The target is thioredoxin domain-containing protein 17 from Anoplura, or possibly one domain of it.

Target sequence: MITHHKVDGYENFLKLLGIIDCKGTVILYFCGSPNPVGLSWNPKCNRSGPIVHSVLKKNERKNFHFVHVGVGTYNEWNDPFCPFKTHKDIQLKHLPTIIYWRKPTRLCGTECCDQEKVNQMIENLP

Starting minibinder: GSVSKDDEPLYAGAQSARLRKTDDDDYAIVELSDGRRLLVKKFLTALGDEMYYVEQGGKDYFFYADEEKGILYAYAFDKDENLVEHKLTLLKN

All structures and outcomes here come from computer prediction, and none has been measured experimentally.

Problem: What happens when the binder's Asp26 goes to Glu and Glu81 to Thr?

Solution: Predicted binding barely moves. In its loop, Glu26 still touches the target's Lys57 but loses the salt bridge, while Thr81 takes over the contact with target Pro43. Neither original side chain seems essential. The starting design remains the template, the best design so far.

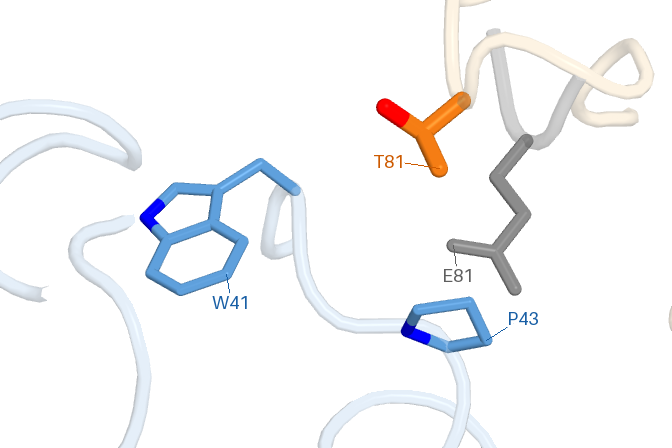
Glu81 to Thr, with the old side chain in gray, the new one in orange and target Trp41 and Pro43 in blue. Throughout, dashed lines are the polar contacts of just the one model drawn; the description keeps to bonds found in a majority of the models.

Problem: How does the binder respond to Phe62 to Met?

Solution: This substitution is predicted to weaken binding greatly. Phe62 extends from a strand to lie against target Leu39 and Asn46. With methionine, no reliable bound arrangement emerges, so the new contacts are unknown. A flexible chain may be a poor substitute for a broad, rigid ring, and Phe62 stays.

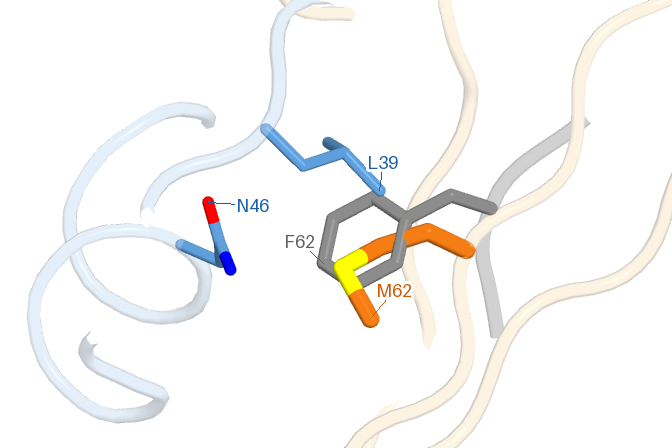
Phe62 to Met beside target Leu39 and Asn46.

Problem: What do Phe43 to Tyr and Thr45 to Ser do in the same binder strand?

Solution: Together they are predicted to strengthen binding. Tyr43 keeps the ring's contacts with target Pro50 and His53 and also reaches Gly49, whereas the smaller Ser45 only grazes Gly38. Wider coverage of the target helix may help, though neither substitution is tested alone. This candidate becomes the template.

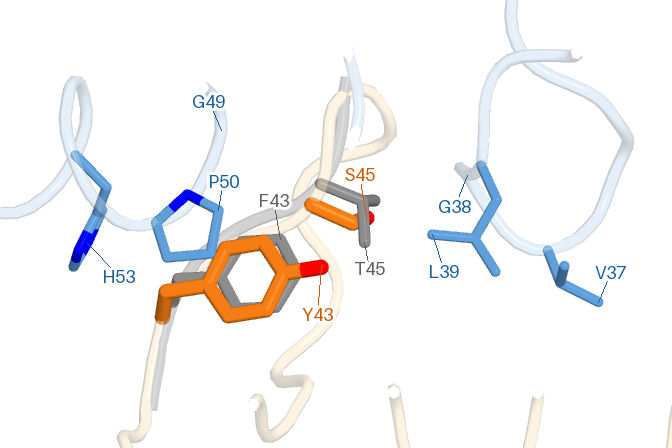
Phe43 to Tyr and Thr45 to Ser, with target Val37, Gly38, Leu39, Gly49, Pro50 and His53.

Problem: How does the template fare with Lys41 to Tyr and Phe77 to Leu?

Solution: The pair is predicted to strengthen binding, and both are carried forward. Lys41 formed a hydrogen bond with target Ser54; Tyr41 instead rests against Ser54 and Pro50. Leu77 keeps contact with target Pro43 but gives up Asn46. More nonpolar surface against the helix is a plausible benefit, but the credit cannot be divided.

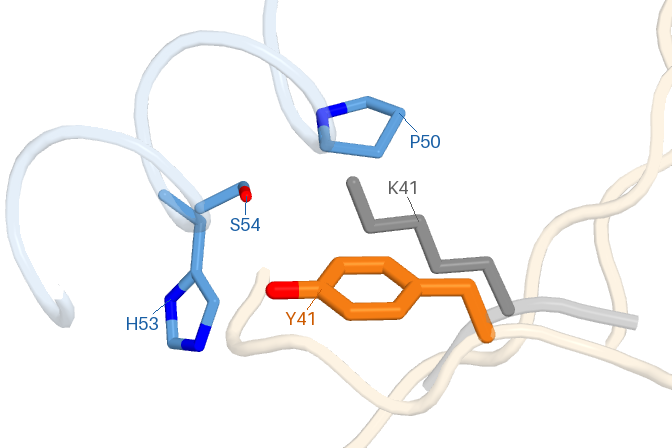
Lys41 to Tyr next to target Pro50, His53 and Ser54.

Problem: What follows from the binder's Leu44 to Pro and Ala46 to Ser?

Solution: Binding is predicted to weaken sharply, so both are dropped. Pro44 still meets target His53, and Ser46 keeps Pro34 but loses His68. Those modest changes hardly explain the drop. Proline lacks a backbone NH and may distort the strand, or serine may be too polar for its spot.

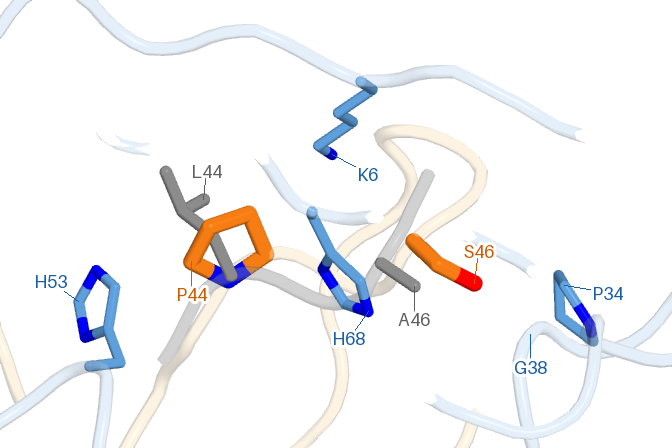
Leu44 to Pro and Ala46 to Ser, with target Lys6, Pro34, Gly38, His53 and His68.

Problem: What is the effect of Asp26 to Asn, which removes a charge from the binder?

Solution: Predicted binding is essentially unchanged. A hydrogen bond replaces the salt bridge to target Lys57, suggesting that a neutral polar group serves about as well. The template keeps Asp26.

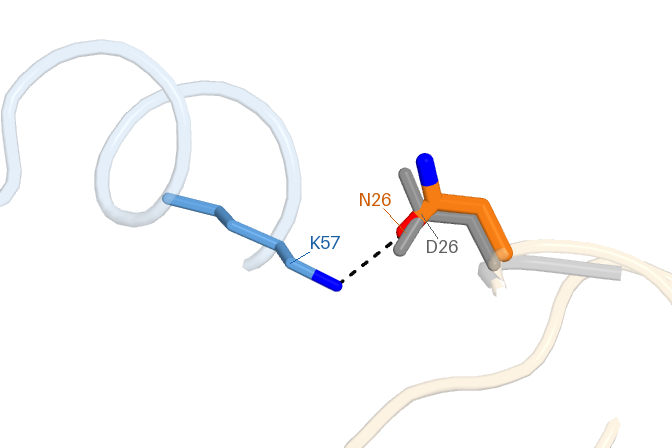
Asp26 to Asn facing target Lys57.

Problem: What comes of Ala46 to His with Phe62 to Tyr?

Solution: The combination is predicted to weaken binding and is set aside. The binder's Ala46 touched target Pro34 and His68. His46 also reaches Tyr29, Cys31, Gly38, Leu39 and Cys45, and its hydrogen bonds include ones to target Asn46 and His68. Tyr62 keeps its packing and adds hydrogen bonds to the backbone of target Asn46 and Arg47. Crowding or the cost of burying polar groups could outweigh these extra contacts, and either substitution could be responsible.

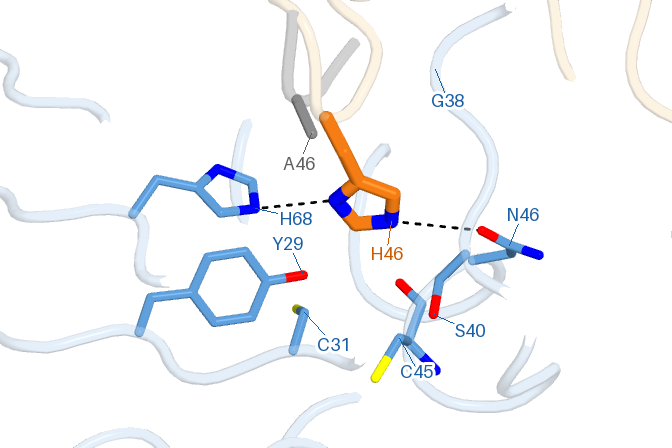
Ala46 to His among target Tyr29, Cys31, Gly38, Ser40, Cys45, Asn46 and His68.

Problem: How does Phe62 to Met behave in the current template?

Solution: It is again predicted to weaken binding, though less severely. Met62 holds on to target Leu39 but loses Asn46, which suggests that the ring's value lies in spanning both. Phe62 is retained.

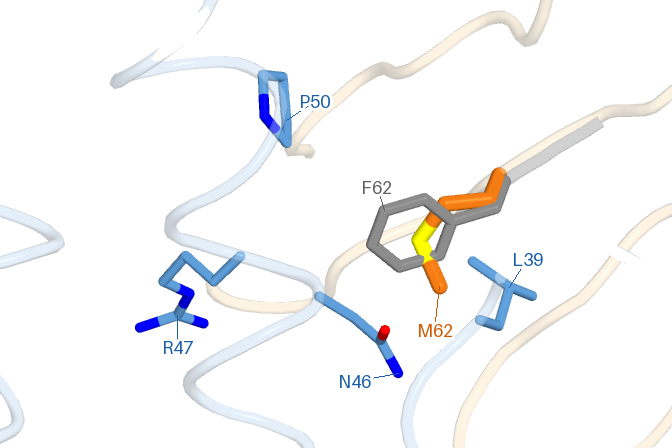
Phe62 to Met, with target Leu39, Asn46, Arg47 and Pro50.

Problem: What happens with the binder's Tyr53 to Phe and Leu77 to Val?

Solution: The candidate is predicted to bind about as well as the template, which stands. Phe53 preserves the contact with target Pro50 and adds Arg47, while Val77 still touches Pro43. The tyrosine hydroxyl appears dispensable.

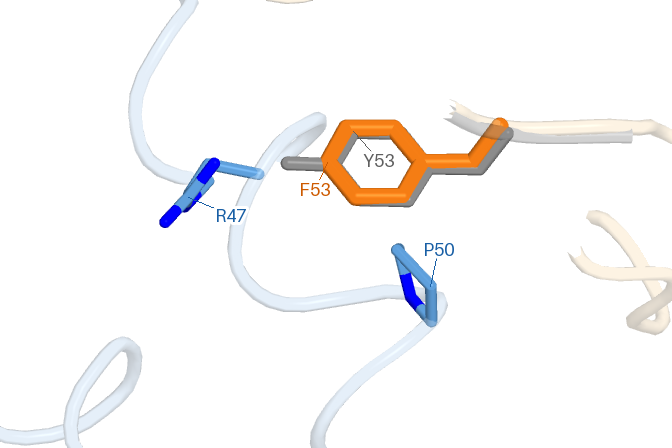
Tyr53 to Phe near target Arg47 and Pro50.

Problem: Where do Leu44 to Ile and Asp60 to Tyr leave the binder?

Solution: They are predicted to weaken binding substantially, and neither is kept. Ile44 stays against target His53. Tyr60 packs against target Arg47 and forms a hydrogen bond with it, but the aspartate's salt bridge is gone, as is the contact between binder Tyr41 and target Ser54. The lost charge, the bulky ring or isoleucine's branching near the backbone could each contribute.

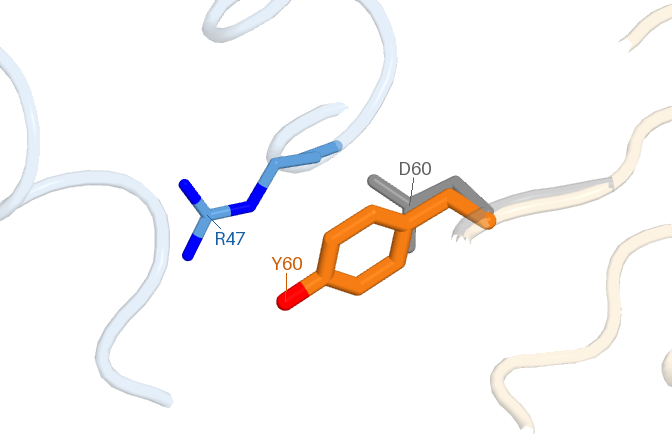
Asp60 to Tyr alongside target Arg47.

Problem: What does Tyr53 to Arg do in the binder?

Solution: A large weakening of binding is predicted, and Tyr53 stays. Its ring sat against target Pro50, whereas the arginine candidate cannot be placed on the target with confidence. Arginine probably covers the proline poorly, and its positive charge may be repelled by target Arg47.

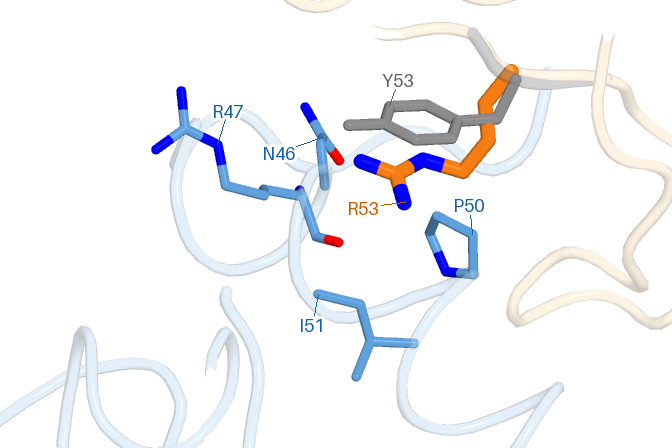
Tyr53 to Arg laid onto the template's pose, with target Asn46, Arg47, Pro50 and Ile51.

Problem: How does the binder fare with Leu77 to His?

Solution: Histidine is predicted to strengthen binding. Like leucine, it lies against target Pro43, but it adds a hydrogen bond to Asn46, and the binder's Glu81 regains contact with Pro43. A compact ring with polar nitrogens seems well matched to a proline beside an asparagine. His77 joins the template.

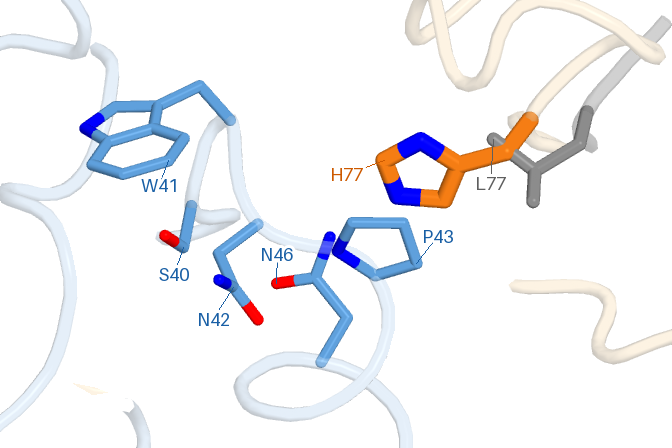
Leu77 to His, with target Ser40, Trp41, Asn42, Pro43 and Asn46.

Problem: What results from the binder's Tyr41 to Leu and Glu81 to Ala?

Solution: Predicted binding holds roughly steady, and the template is unchanged. Tyr41 lay against target Pro50, His53 and Ser54, while Leu41 only brushes Pro50 and Ser54. Ala81 likewise has little contact with Pro43. Close packing at these positions seems optional, which cautions against crediting the earlier gain to Tyr41's ring.

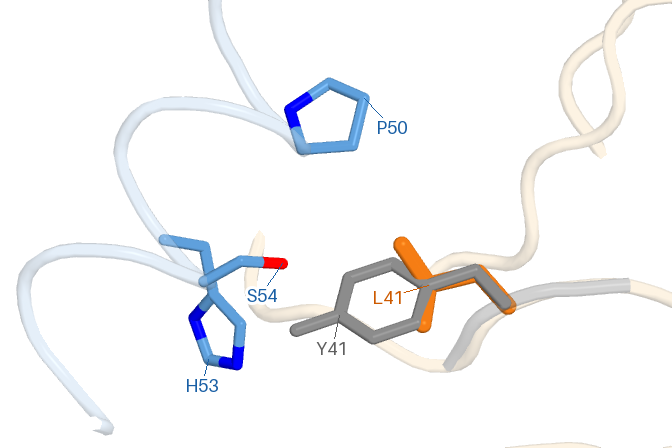
Tyr41 to Leu by target Pro50, His53 and Ser54.

Problem: What does Leu47 to Gly do in a binder loop?

Solution: It makes little difference to predicted binding. Leu47 packed against target Pro36 and Gly38, and its backbone formed a hydrogen bond with Lys6. Gly47 only skims Lys6 and Gly38, but the binder's Ser45 and Tyr64 pick up contacts with target Val37, perhaps compensating. Leu47 remains.

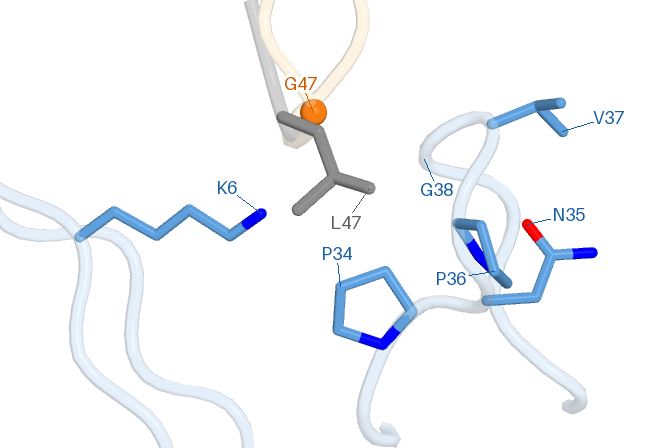
Leu47 to Gly, with target Lys6 and the loop from Pro34 to Gly38.

Problem: How do Phe62 to Trp and His77 to Val affect the binder?

Solution: This candidate is predicted to weaken binding and is not adopted. Trp62 keeps target Leu39 and Asn46 and adds a hydrogen bond to the latter's backbone. Val77 loses the hydrogen bond to Asn46 and scarcely reaches Pro43. That loss fits the earlier gain from histidine, although tryptophan's bulk may also matter.

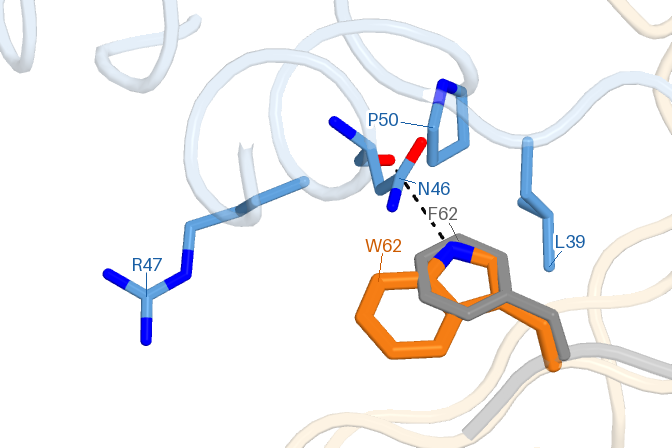
Phe62 to Trp, with target Leu39, Asn46, Arg47 and Pro50.

Problem: What is the effect of the binder's Asp60 to Asn?

Solution: Binding is predicted to stay about the same. Asn60 still rests on target Arg47 without the salt bridge, so lost charge alone is unlikely to explain the earlier drop with Tyr60 and Ile44. The template keeps Asp60.

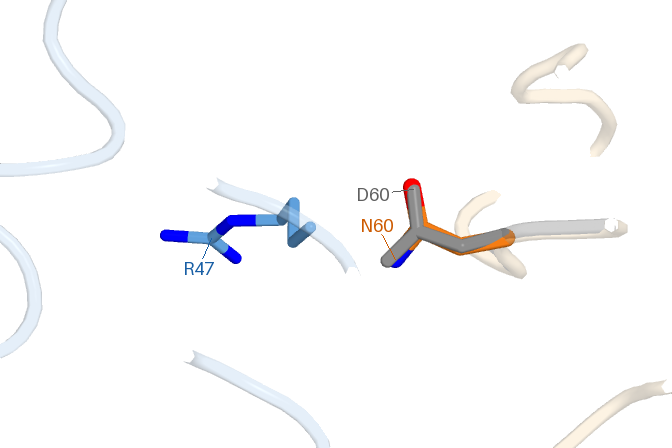
Asp60 to Asn beside target Arg47.

Problem: What happens with Ser4 to Asn and Gly13 to Asp, both in binder loops?

Solution: No real shift in binding is predicted, and neither is retained. These positions make no lasting contact with the target before or after substitution, which probably explains the result.

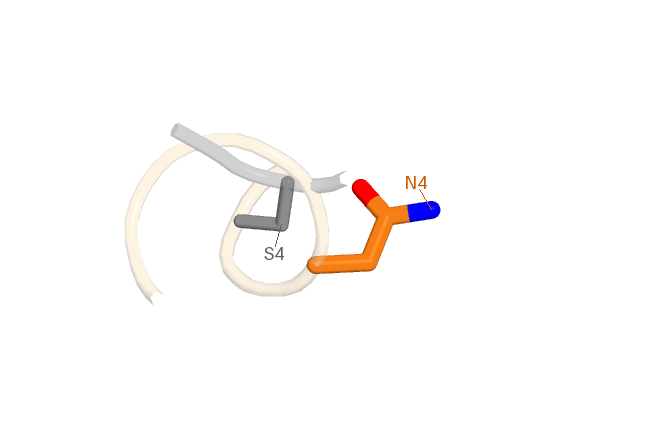
Ser4 to Asn, with no target residue near enough to draw.

Problem: How does the binder respond to Tyr53 to His and Tyr64 to Glu?

Solution: Predicted binding is little changed, so the template stands. The new histidine still covers target Pro50, and Glu64, like the tyrosine before it, only grazes Val37. The binder's Glu55 and Gly58 gain polar contacts with target Arg47, while its Ala46 loses His68. Position 53 seems to accept several kinds of ring.

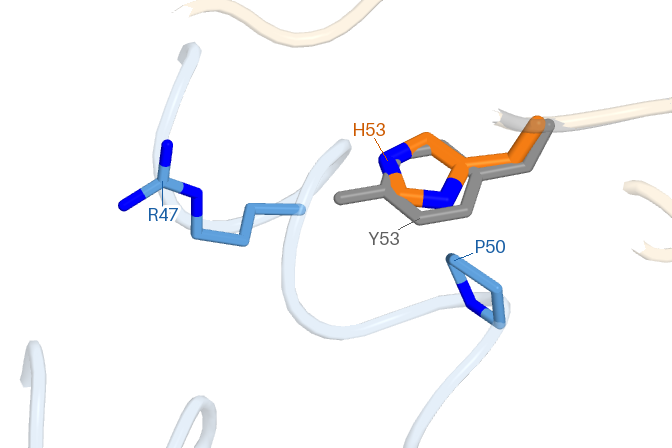
Tyr53 to His near target Arg47 and Pro50.

The best design overall carries Lys41 to Tyr, Phe43 to Tyr, Thr45 to Ser and Phe77 to His, reached by way of leucine. Its interface is modelled with confidence, and it is predicted to bind far more strongly than the starting design.

Final sequence: GSVSKDDEPLYAGAQSARLRKTDDDDYAIVELSDGRRLLVYKYLSALGDEMYYVEQGGKDYFFYADEEKGILYAYAHDKDENLVEHKLTLLKN

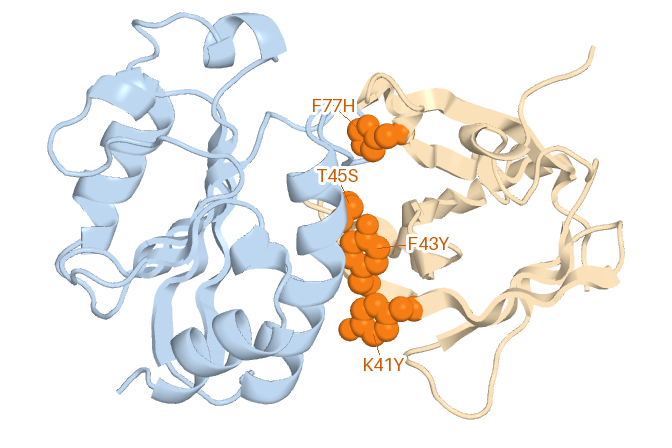
The final complex, with the target in pale blue, the binder in pale orange and side chains that differ from the start as orange spheres.

The predictions favor a binder that lays rings along the target helix from Pro43 to His53 and covers the neighboring loop around Leu39. The clearest preferences are for phenylalanine at binder position 62, spanning target Leu39 and Asn46, and histidine at 77, pairing contact with Pro43 and a hydrogen bond to Asn46. Position 53 suits an uncharged ring against target Pro50. Tyrosine at 43, alongside serine at 45, is favored as a pair, and tyrosine or leucine serves at 41.

Binder positions 26 and 60 accept asparagine in place of their salt bridges, and 47 and 81 tolerate smaller side chains. The predictions argue against methionine at 62 and arginine at 53. They also suggest keeping Leu44, a small Ala46 and a compact polar residue at 60, although the unfavorable substitutions there were only tried in pairs. On this target, added contacts alone do not ensure stronger predicted binding.